# Mutating a minibinder against a Clp protease subunit

The target is the ATP-dependent Clp protease proteolytic subunit from Bradyrhizobium.

Target sequence: MRLLKVLGIVGGVLLVWWSFQWPSGSGDVASQQVLSIKEERDRIVLGWSGPVQEPMSERIGATLDRYKADPRRLVLILNSPGGSIQHGRQVVEAIRERHRAIDTVVDRAGVCASMCVPIFLAGERRMADPEAYFMFHEASLNSNARDDLKRQEISETDKEVLSRIVKTAVTDDLFRRDIGIRGVSTVWLAGMRKKIAGRDVWMSAQQLIDEGSGIVDGLVRASAR

Starting binder: MVRFKKKLSPEELLRLLILALAILKNMSDDDDDGGDVSLDVEIYFDDDDEVEEFKEFLEKEKDKFRIDIVPFKEDGETALRVKISYK

In silico complex, binder last:
């Protein structure tokens, strides 16, 4: 087997890996996650860098609570490889249940992969730099599902079929419930669902706009540096 | 939607669907949203005899599972949309 297919997605993986090199200052499991807060005259900017896993929903929620009475616009800048489907849903719920509008942004240096995409979609305005990247792929089995599959007393061929059935069902649910929200093109999403069969699909925000996906509401550019 | 071609007998396929549902239930945990776990699949068959055999095996399981079946055609292939959940 050639490694060409794996290398074809290396650029996106390196960006995600590079993002995880971010200094933390913490020695616990959350050390790979960074939440920054910048209060500007007209807005409050939250920056999240790191995986979608505990304690993301608590940290985002607590920050929203901190600024509950502040009239400034809230902006969440995302840079994340994704993570847990269940935790990502908890993050989306934490945003939604507070009934406070927040804009979501992916900057030029950032990526929004996997379960980051549903969190980005929770924004009232969903903006990105034209060169920001988003990634779509099939759901992976969690460790419990992998263990359950391995314990089955069936052939290895049947285990492969079983694994595919479960992954497909989870991916279909994710696309229908978490990505297929109002404003996302059903035709585009069906096409993306086919494209991710067997591989990661990376798209720039420019490509998402050009294809009429509805994932990104508009493009913004960072100021010249 | 799960899509796959025949490589299995109808009985083997049903067994794998039931196993898949059990795995999906365990993945969703026993919290409040896990009570509505269902498996929704599209199954393509080579001929109508296999469709009827699969339906007969499903009938044996209706005591334990809630099963909804909708036949359809896509690109000239006969297919079933099957939704399975626990009673």
């Amino acid at each position: 087997m050639r490694l060409l297919k794996v290398l074809g997605i290396v650029g996106g993986v390196l960006l995600v890996w590079w993002s995880f090199q971010w200094p933390s200052g913490s020695g616990d499991v959350a050390s790979q996650q960074v939440l920054s807060i910048k209060e500007e005259r007209d807005r409050i900017v939250l920056g999240w860098s790191g995986p979608v896993q505990e304690p993301m929903s608590e940290r985002i929620g607590a920050t929203l609570d901190r600024y509950k009475a502040d009239p400034r616009r809230l902006v969440l800048i995302l840079n994340s490889p994704g993570g847990s489907i269940q935790h990502g849903r908890q993050v989306v719920e934490a945003i939604r249940e507070r009934h406070r509008a927040i804009d979501t942004v992916v900057d030029r240096a950032g990526v929004c992969a996997s379960m980051c995409v549903p969190i980005f979609l929770a924004g009232e305005r969903r903006m990105a730099d034209p060169e920001a990247y988003f990634m779509f792929h099939e759901a992976s089995l969690n460790s419990n599902a992998r263990d359950d599959l391995k314990r089955q007393e069936i052939s290895e061929t049947d285990k492969e079929v079983l694994s595919r059935i479960v992954k497909t069902a989870v991916t279909d649910d994710l696309f229908r419930r978490d990505i297929g929200i109002r404003g996302v093109s059903t035709v585009w999403l069906a096409g993306m669902r086919k494209k991710i069969a067997g591989r990661d699909v990376w798209m720039s925000a420019q490509q998402l706009i050009d294809e009429g996906s509805g994932i990104v509401d508009g493009l913004v550019r960072a100021s010249a540096r | 939607m799960v899509r796959f071609k025949k490589k299995l007998s109808p009985e083997e396929l049903l067994r794998l669907l039931i196993l898949a549902l059990a795995i999906l239930k365990n993945m969703s945990d026993d919290d409040d949203d896990g009570g509505d776990v269902s498996l929704d699949v599209e199954i393509y068959f080579d001929d109508d005899d296999e469709v009827e055999e699969f339906k007969e095996f499903l009938e044996k399981e209706k005591d334990k599972f809630r099963i909804d079946i909708v036949p359809f055609k896509e690109d000239g292939e006969t297919a079933l949309r099957v939704k399975i959940s626990y009673k």

Every structure and every change in binding described here is computed rather than measured.

## The binder's first helix and N-terminal loop

Round 1 makes V2A, L16Y and I23S in the starting binder, and predicted binding is far weaker. In the parent, Val2 lies against target Ile165 and Thr168, Leu16 against target Asp158 and Val161, and Ile23 among target Ala145, Asp148, Leu149, Leu162 and Val166. Serine probably suits that largely nonpolar patch badly, but the variant cannot be placed reliably, so the cause is uncertain.

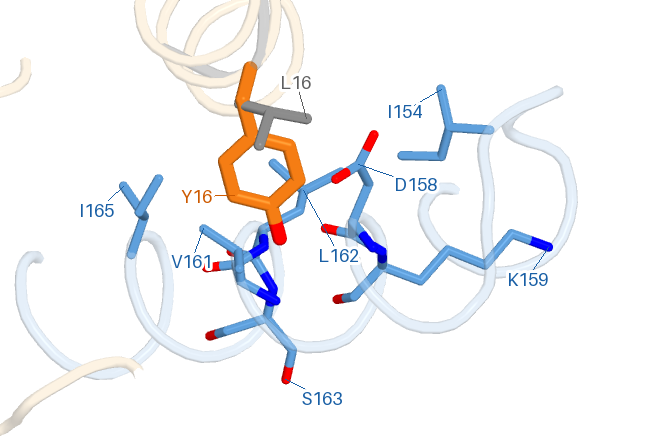
L16Y, with the old side chain gray, the new one orange, and target residues including Asp158 and Val161 blue. The close-ups each come from a single predicted structure, whose polar contacts are dashed; the text counts only contacts that most of the models share.

Round 2 combines F4L, I23V and N26S, giving a poorer predicted binder. Leu4 keeps the contact with target Ile165, and Ser26 the hydrogen bond to target Asp148. Val23, one carbon smaller than isoleucine, no longer reaches target Asp148, Leu149 or Leu162, which is the likeliest cost.

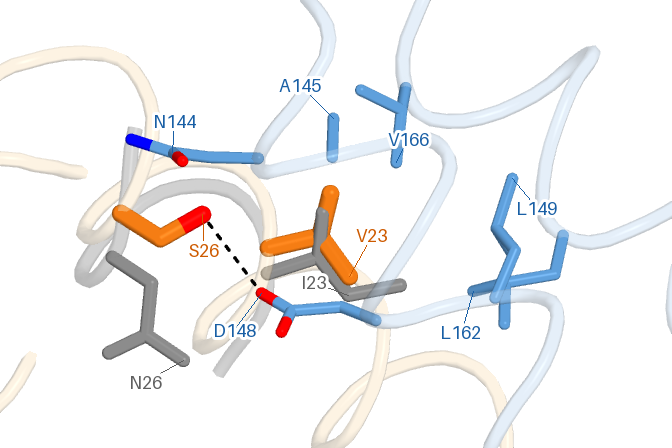
I23V and N26S beside target Ala145, Asp148 and Val166.

With M1E, L17K and L19V in round 3, computed binding goes down sharply. The parent's Leu17 rests on target Ile165, and its Leu19 on target Gln152, Ile154 and Leu162, while its Met1 backbone hydrogen-bonds to target Asp172. No dependable complex emerges; added charge and a shorter side chain could both disturb these contacts.

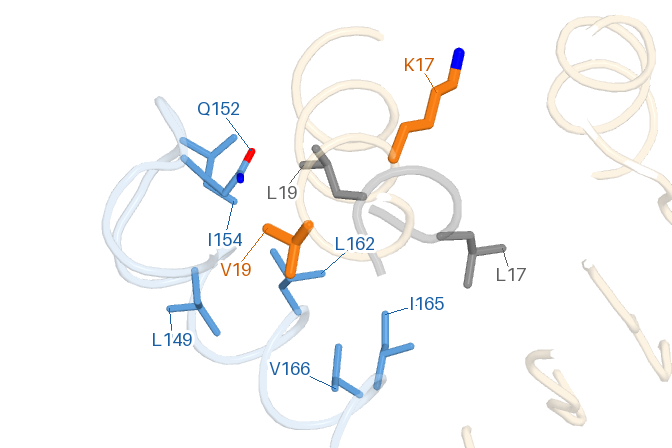
L19V and L17K near target Gln152, Leu162 and Ile165.

Round 4 introduces F4I, L16I and K73E, and predicted binding is stronger. Ile4 stays on target Ile165, and Ile16 keeps target Asp158 while trading Val161 for Leu162. Binder Ala20 eases off target Ile165, and binder position 73 makes no lasting contact either way. The branched isoleucines may fit better, though neither is tested alone. This variant becomes the parent.

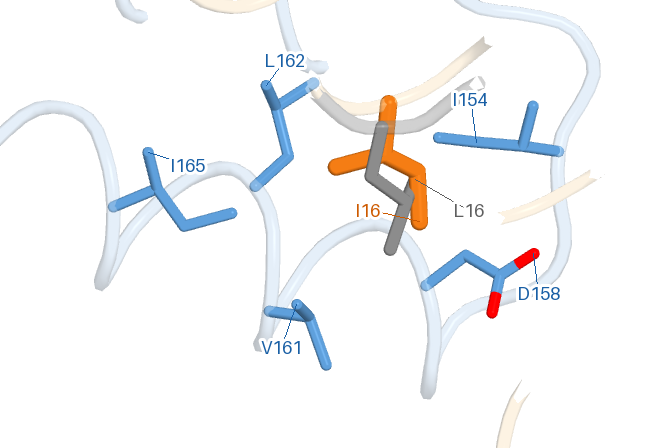
L16I among target Asp158, Val161 and Leu162.

## Along the target helix around Ile165 and Ala169

Round 5 tries V2A, L24I and M27E, leaving predicted binding about the same. Ala2 gives up target Ala169, residue 24 moves from target Ala169 to Val166, and Glu27 keeps target Asn142 and Ala145 but loses Leu141 and Val170. A new contact between binder Lys6 and target Val161 may compensate. The parent is retained.

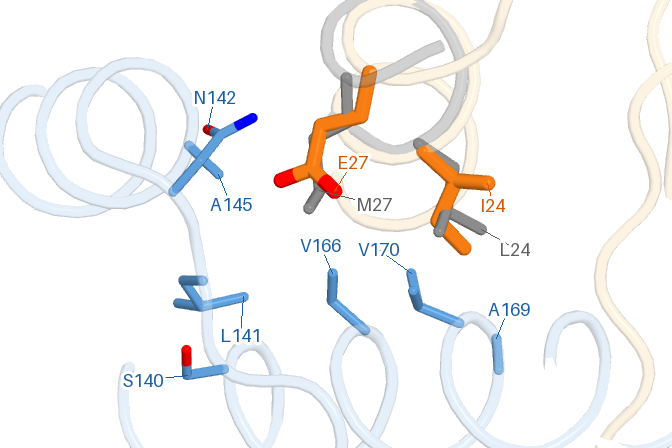
M27E and L24I near target Asn142, Ala145 and Val166.

In round 6, E12S, L24W and M27L yield a poorer predicted binder. Ser12 removes a negative charge beside target Asp158, and Trp24 spreads from target Ala169 onto Val170 and Asp173. However, the binder shifts, and Leu27 only grazes the target where methionine lay against Leu141, Asn142, Ala145 and Val170. That loss plausibly outweighs the gains.

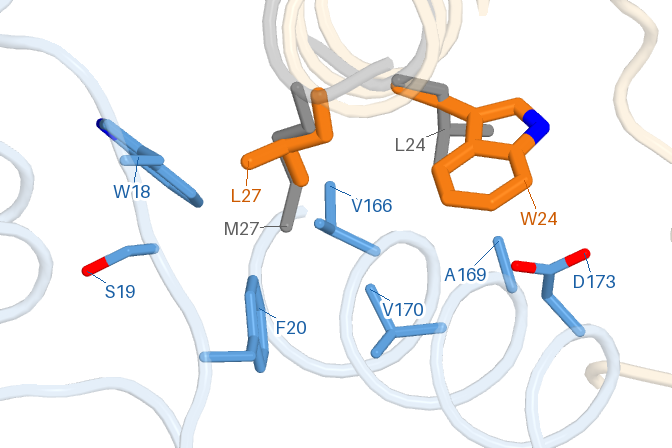
M27L and L24W with target Val166, Ala169, Val170 and Asp173.

Round 7 brings V2L, A20F and L24F, and computed binding goes down steeply. The model finds no convincing placement. All three side chains grow, and since the parent's small Ala20 already brushes target Leu162, Ile165 and Val166, a ring there may lack room.

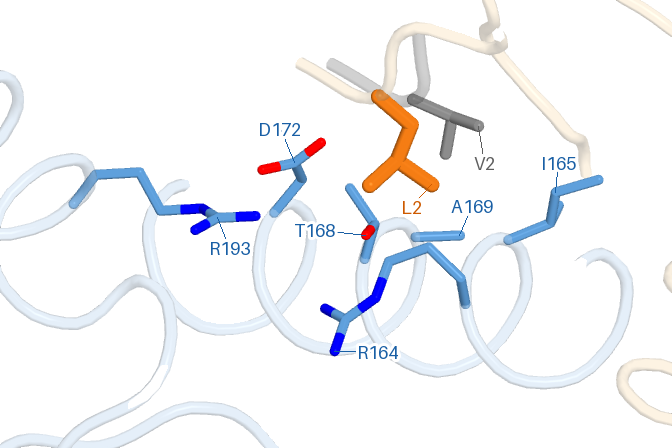
V2L beside target Ile165, Thr168 and Ala169.

M1F, L17K and L19Y, in round 8, make a much poorer predicted binder, again with no reliable bound structure. In the parent, Leu17 just skims target Ile165, while Leu19 sits against target Gln152 and Leu162. A charge at the first site or a bulky phenol at the second may disrupt the helix's fit.

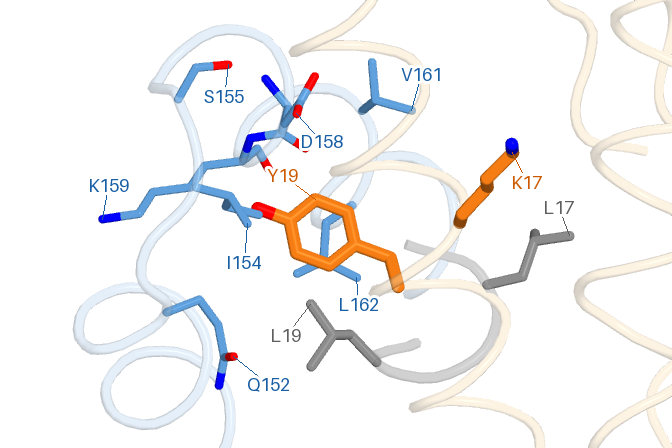
L19Y and L17K near target Gln152, Ile154 and Leu162.

Round 9 tests I4V, L17N and L24M, and predicted binding is much weaker. Residue 4 slips from target Ile165 to Val161, the Met1 backbone loses its bond to target Asp172, and Val2 leaves target Ala169, although Met24 adds target Val170. Asn17 skims target Ile165 as leucine did, so any harm from it is not evident in its contacts.

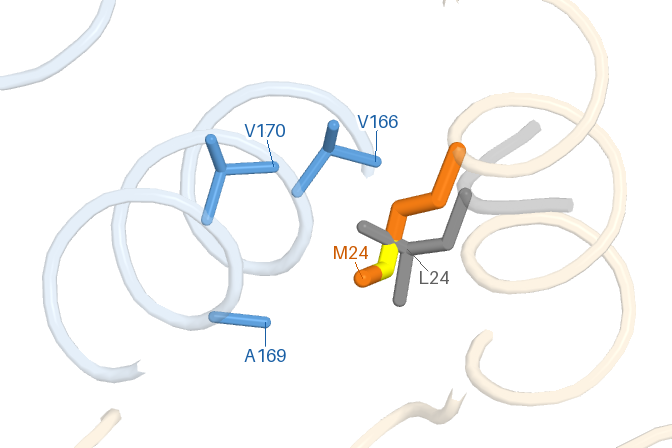
L24M against target Val166, Ala169 and Val170.

After V2I, I23A and D30R in round 10, computed binding goes down a long way. Ile2 keeps valine's partners, and Arg30 finds no stable one. Ala23 merely brushes target Val166, where isoleucine also engaged Ala145, Asp148 and Leu162. The binder moves and its Met27 leaves target Ala145, suggesting that a large residue at position 23 helps seat the helix.

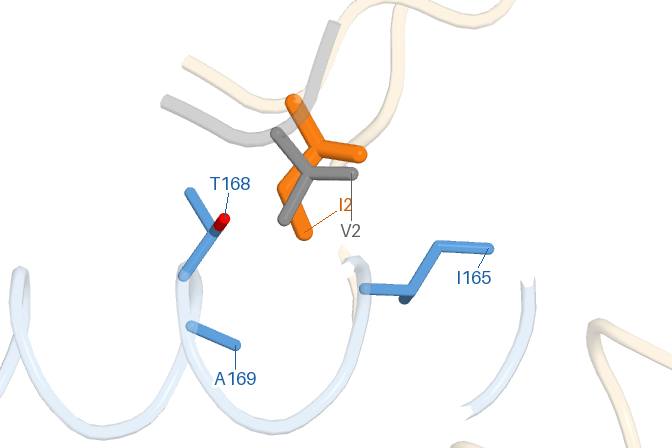
V2I against target Ile165, Thr168 and Ala169.

Round 11 makes E12L, L17G and L19I, producing a far poorer predicted binder with no trustworthy placement. Leu12 removes the like charge near target Asp158, but glycine tends to destabilize helices, and Ile19 reshapes a side chain that met target Gln152 and Leu162. These effects cannot be separated.

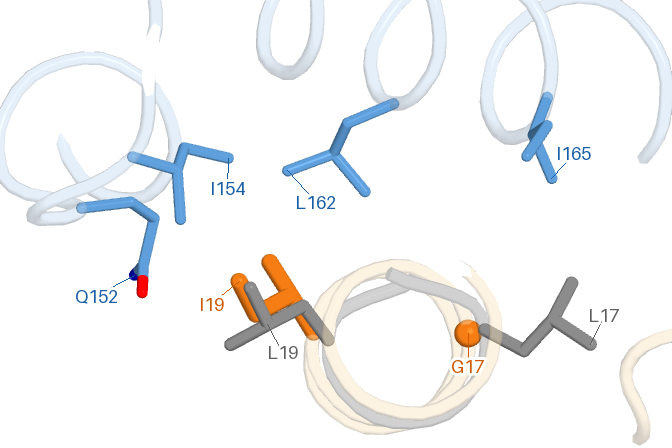
L19I and L17G near target Gln152, Leu162 and Ile165.

## The patch around target Leu141 and the binder's loops

Round 12 joins I23M, L24I and D31Q, and computed binding goes up. Met23 retains target Ala145, Leu162 and Val166 and exchanges charged Asp148 for nonpolar Leu141. Ile24 covers target Val166 and Val170 as well as Ala169, while binder Met27 relinquishes target Val170 and binder Gln31 has no regular partner. Methionine's flexible reach and isoleucine's branching probably fill this greasy surface better, though the credit cannot be divided. All three mutations pass into the new parent.

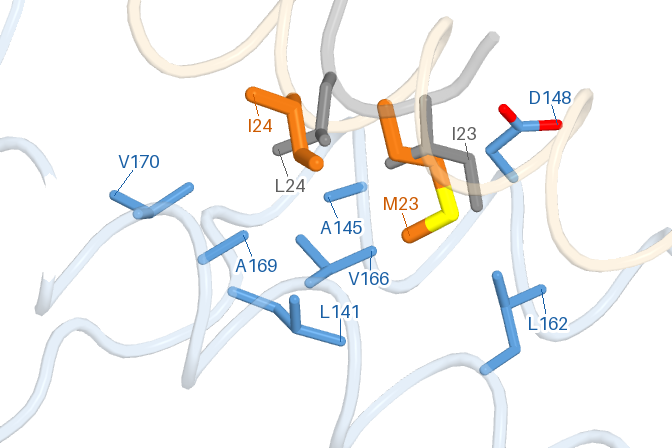
I23M and L24I among target Leu141, Ala145, Val166 and Val170.

With L8S, D30G and V37A in round 13, predicted binding is essentially unchanged. Ser8 turns a glancing contact into a hydrogen bond with target Asp158, Gly30 drops faint contacts with target Arg89 and Arg177, and binder position 37 stays unengaged. Some packing is gained elsewhere, but Met1 loses target Asp172 and Val2 loses target Ala169. The changes may cancel, and the parent stands.

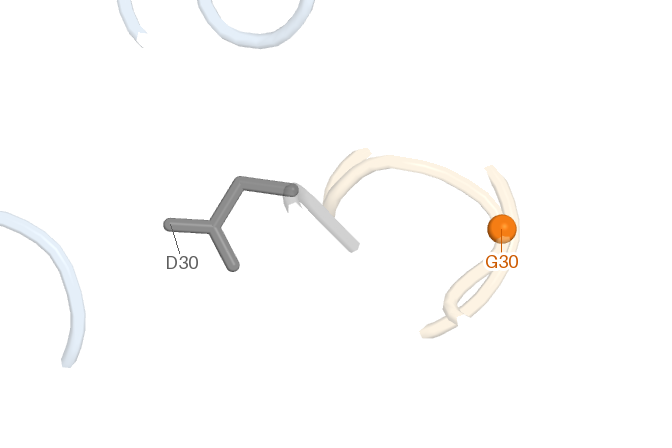
D30G, with no target residue near enough to draw.

Round 14 applies N26K, M27E and S28A, and predicted binding is weaker. Lys26 forms a salt bridge with target Asp148 but also approaches positively charged Arg151. The backbone hydrogen bonds from binder positions 26 and 28 to target Gln86 and Arg89 disappear, although the following loop picks up both partners. Glu27 disengages and the binder's Met23 and Ile24 lose packing, which the new polar contacts apparently cannot replace.

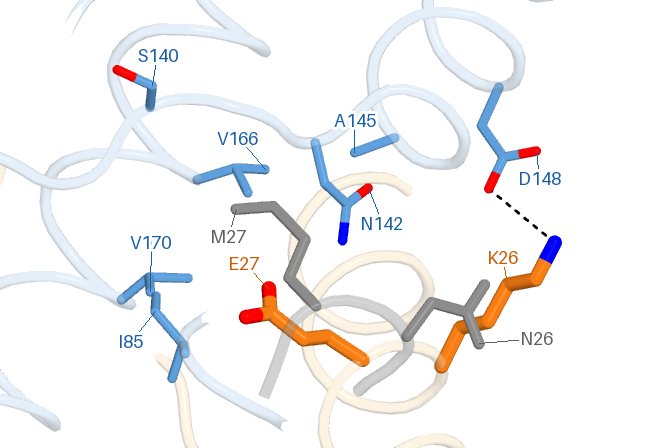
M27E and N26K near target Asn142, Ala145 and Asp148.

In round 15, M27E, D29A and D48P give a poorer predicted binder. Glu27 keeps target Ala145 and hydrogen-bonds to the backbone of target Asn142, but both it and Met23 lose target Leu141. Ala29 still skims target Gln86. Because M27E was tolerated in round 5, the cost may depend on its new neighbors, or arise from Pro48 straining the binder's second helix away from the interface.

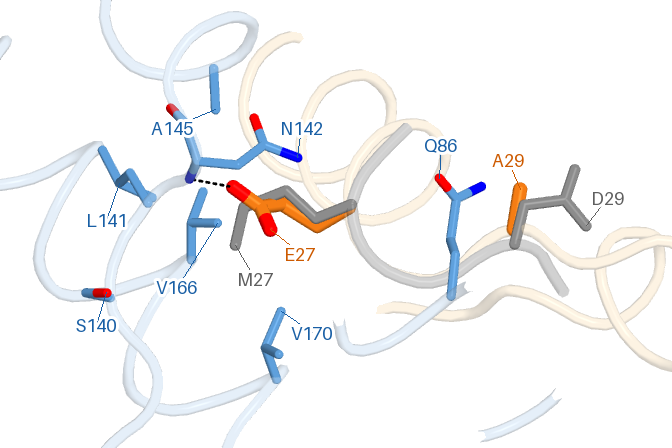
M27E and D29A with target Gln86, Leu141 and Asn142.

Round 16 combines L17I, A20T and M27A, and predicted binding is far weaker, with no credible bound arrangement. Ala27 lacks the long side chain that reached target Leu141 and Ala145. Ile17 and Thr20 branch close to the binder's backbone and might crowd the approach to target Ile165.

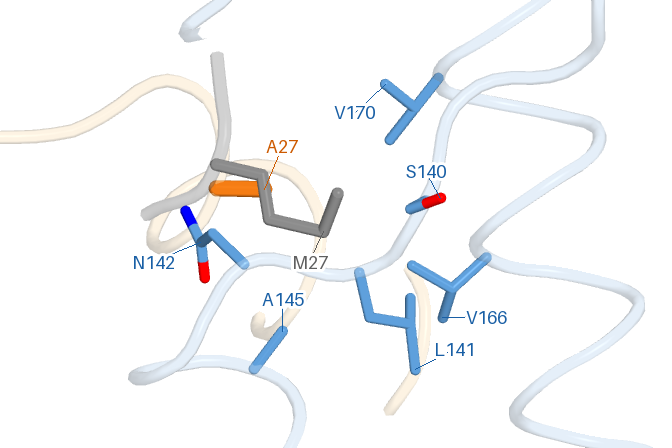
M27A near target Leu141, Asn142 and Ala145.

Round 17 introduces V2F, K6I and E12K, and computed binding goes down. Lys12 converts the repulsion with target Asp158 into a salt bridge, and Ile6 stays on target Val161. Yet the binder shifts, and Phe2 makes only light contact where valine nestled against target Ile165, Thr168 and Ala169. The ring may be too large for that site.

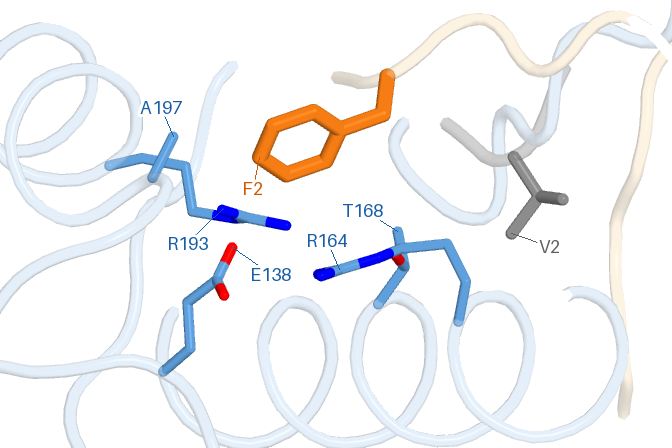
V2F near target Arg164, Thr168 and Arg193.

## The interface as a whole

The best design comes from round 12. It carries F4I, L16I, I23M, L24I, D31Q and K73E, and is a far better predicted binder than the start, with a confidently modelled interface.

Final binder: MVRIKKKLSPEELLRILILALAMIKNMSDDQDDGGDVSLDVEIYFDDDDEVEEFKEFLEKEKDKFRIDIVPFEEDGETALRVKISYK

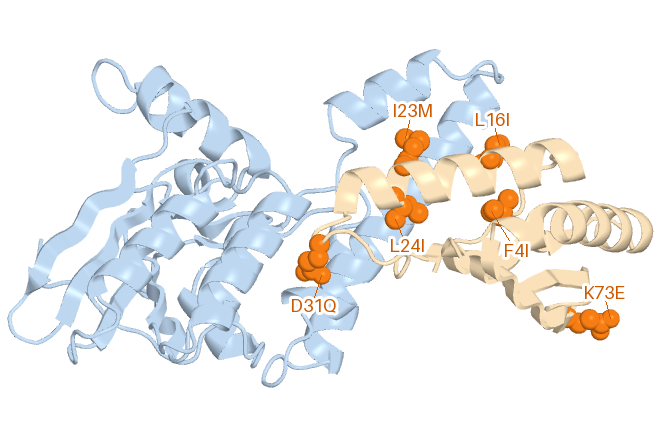
The final complex, with the target pale blue, the binder pale orange and side chains that differ from the start as orange spheres.

The predictions favor a helix presenting nonpolar, nonaromatic side chains, although each preference is inferred from grouped mutations. At its center, Met23, Ile24 and Met27 cover target Leu141, Ala145, Leu162, Val166, Ala169 and Val170, while the binder's Ile16 and Leu19 also meet target Leu162. Binder Val2, Ile4 and Leu39 gather around target Ile165. At the edges, the backbones of binder Met1, Asn26 and Ser28 hydrogen-bond to target Asp172, Gln86 and Arg89, respectively.

The predictions also favor keeping binder Ala20 small and leaving Leu17 and Leu19 alone: every variant replacing Leu17 fares far worse, which its light contact does not explain. They discourage shrinking position 23, putting aromatic rings at position 2 or 24, and gaining a salt bridge at the expense of nonpolar packing.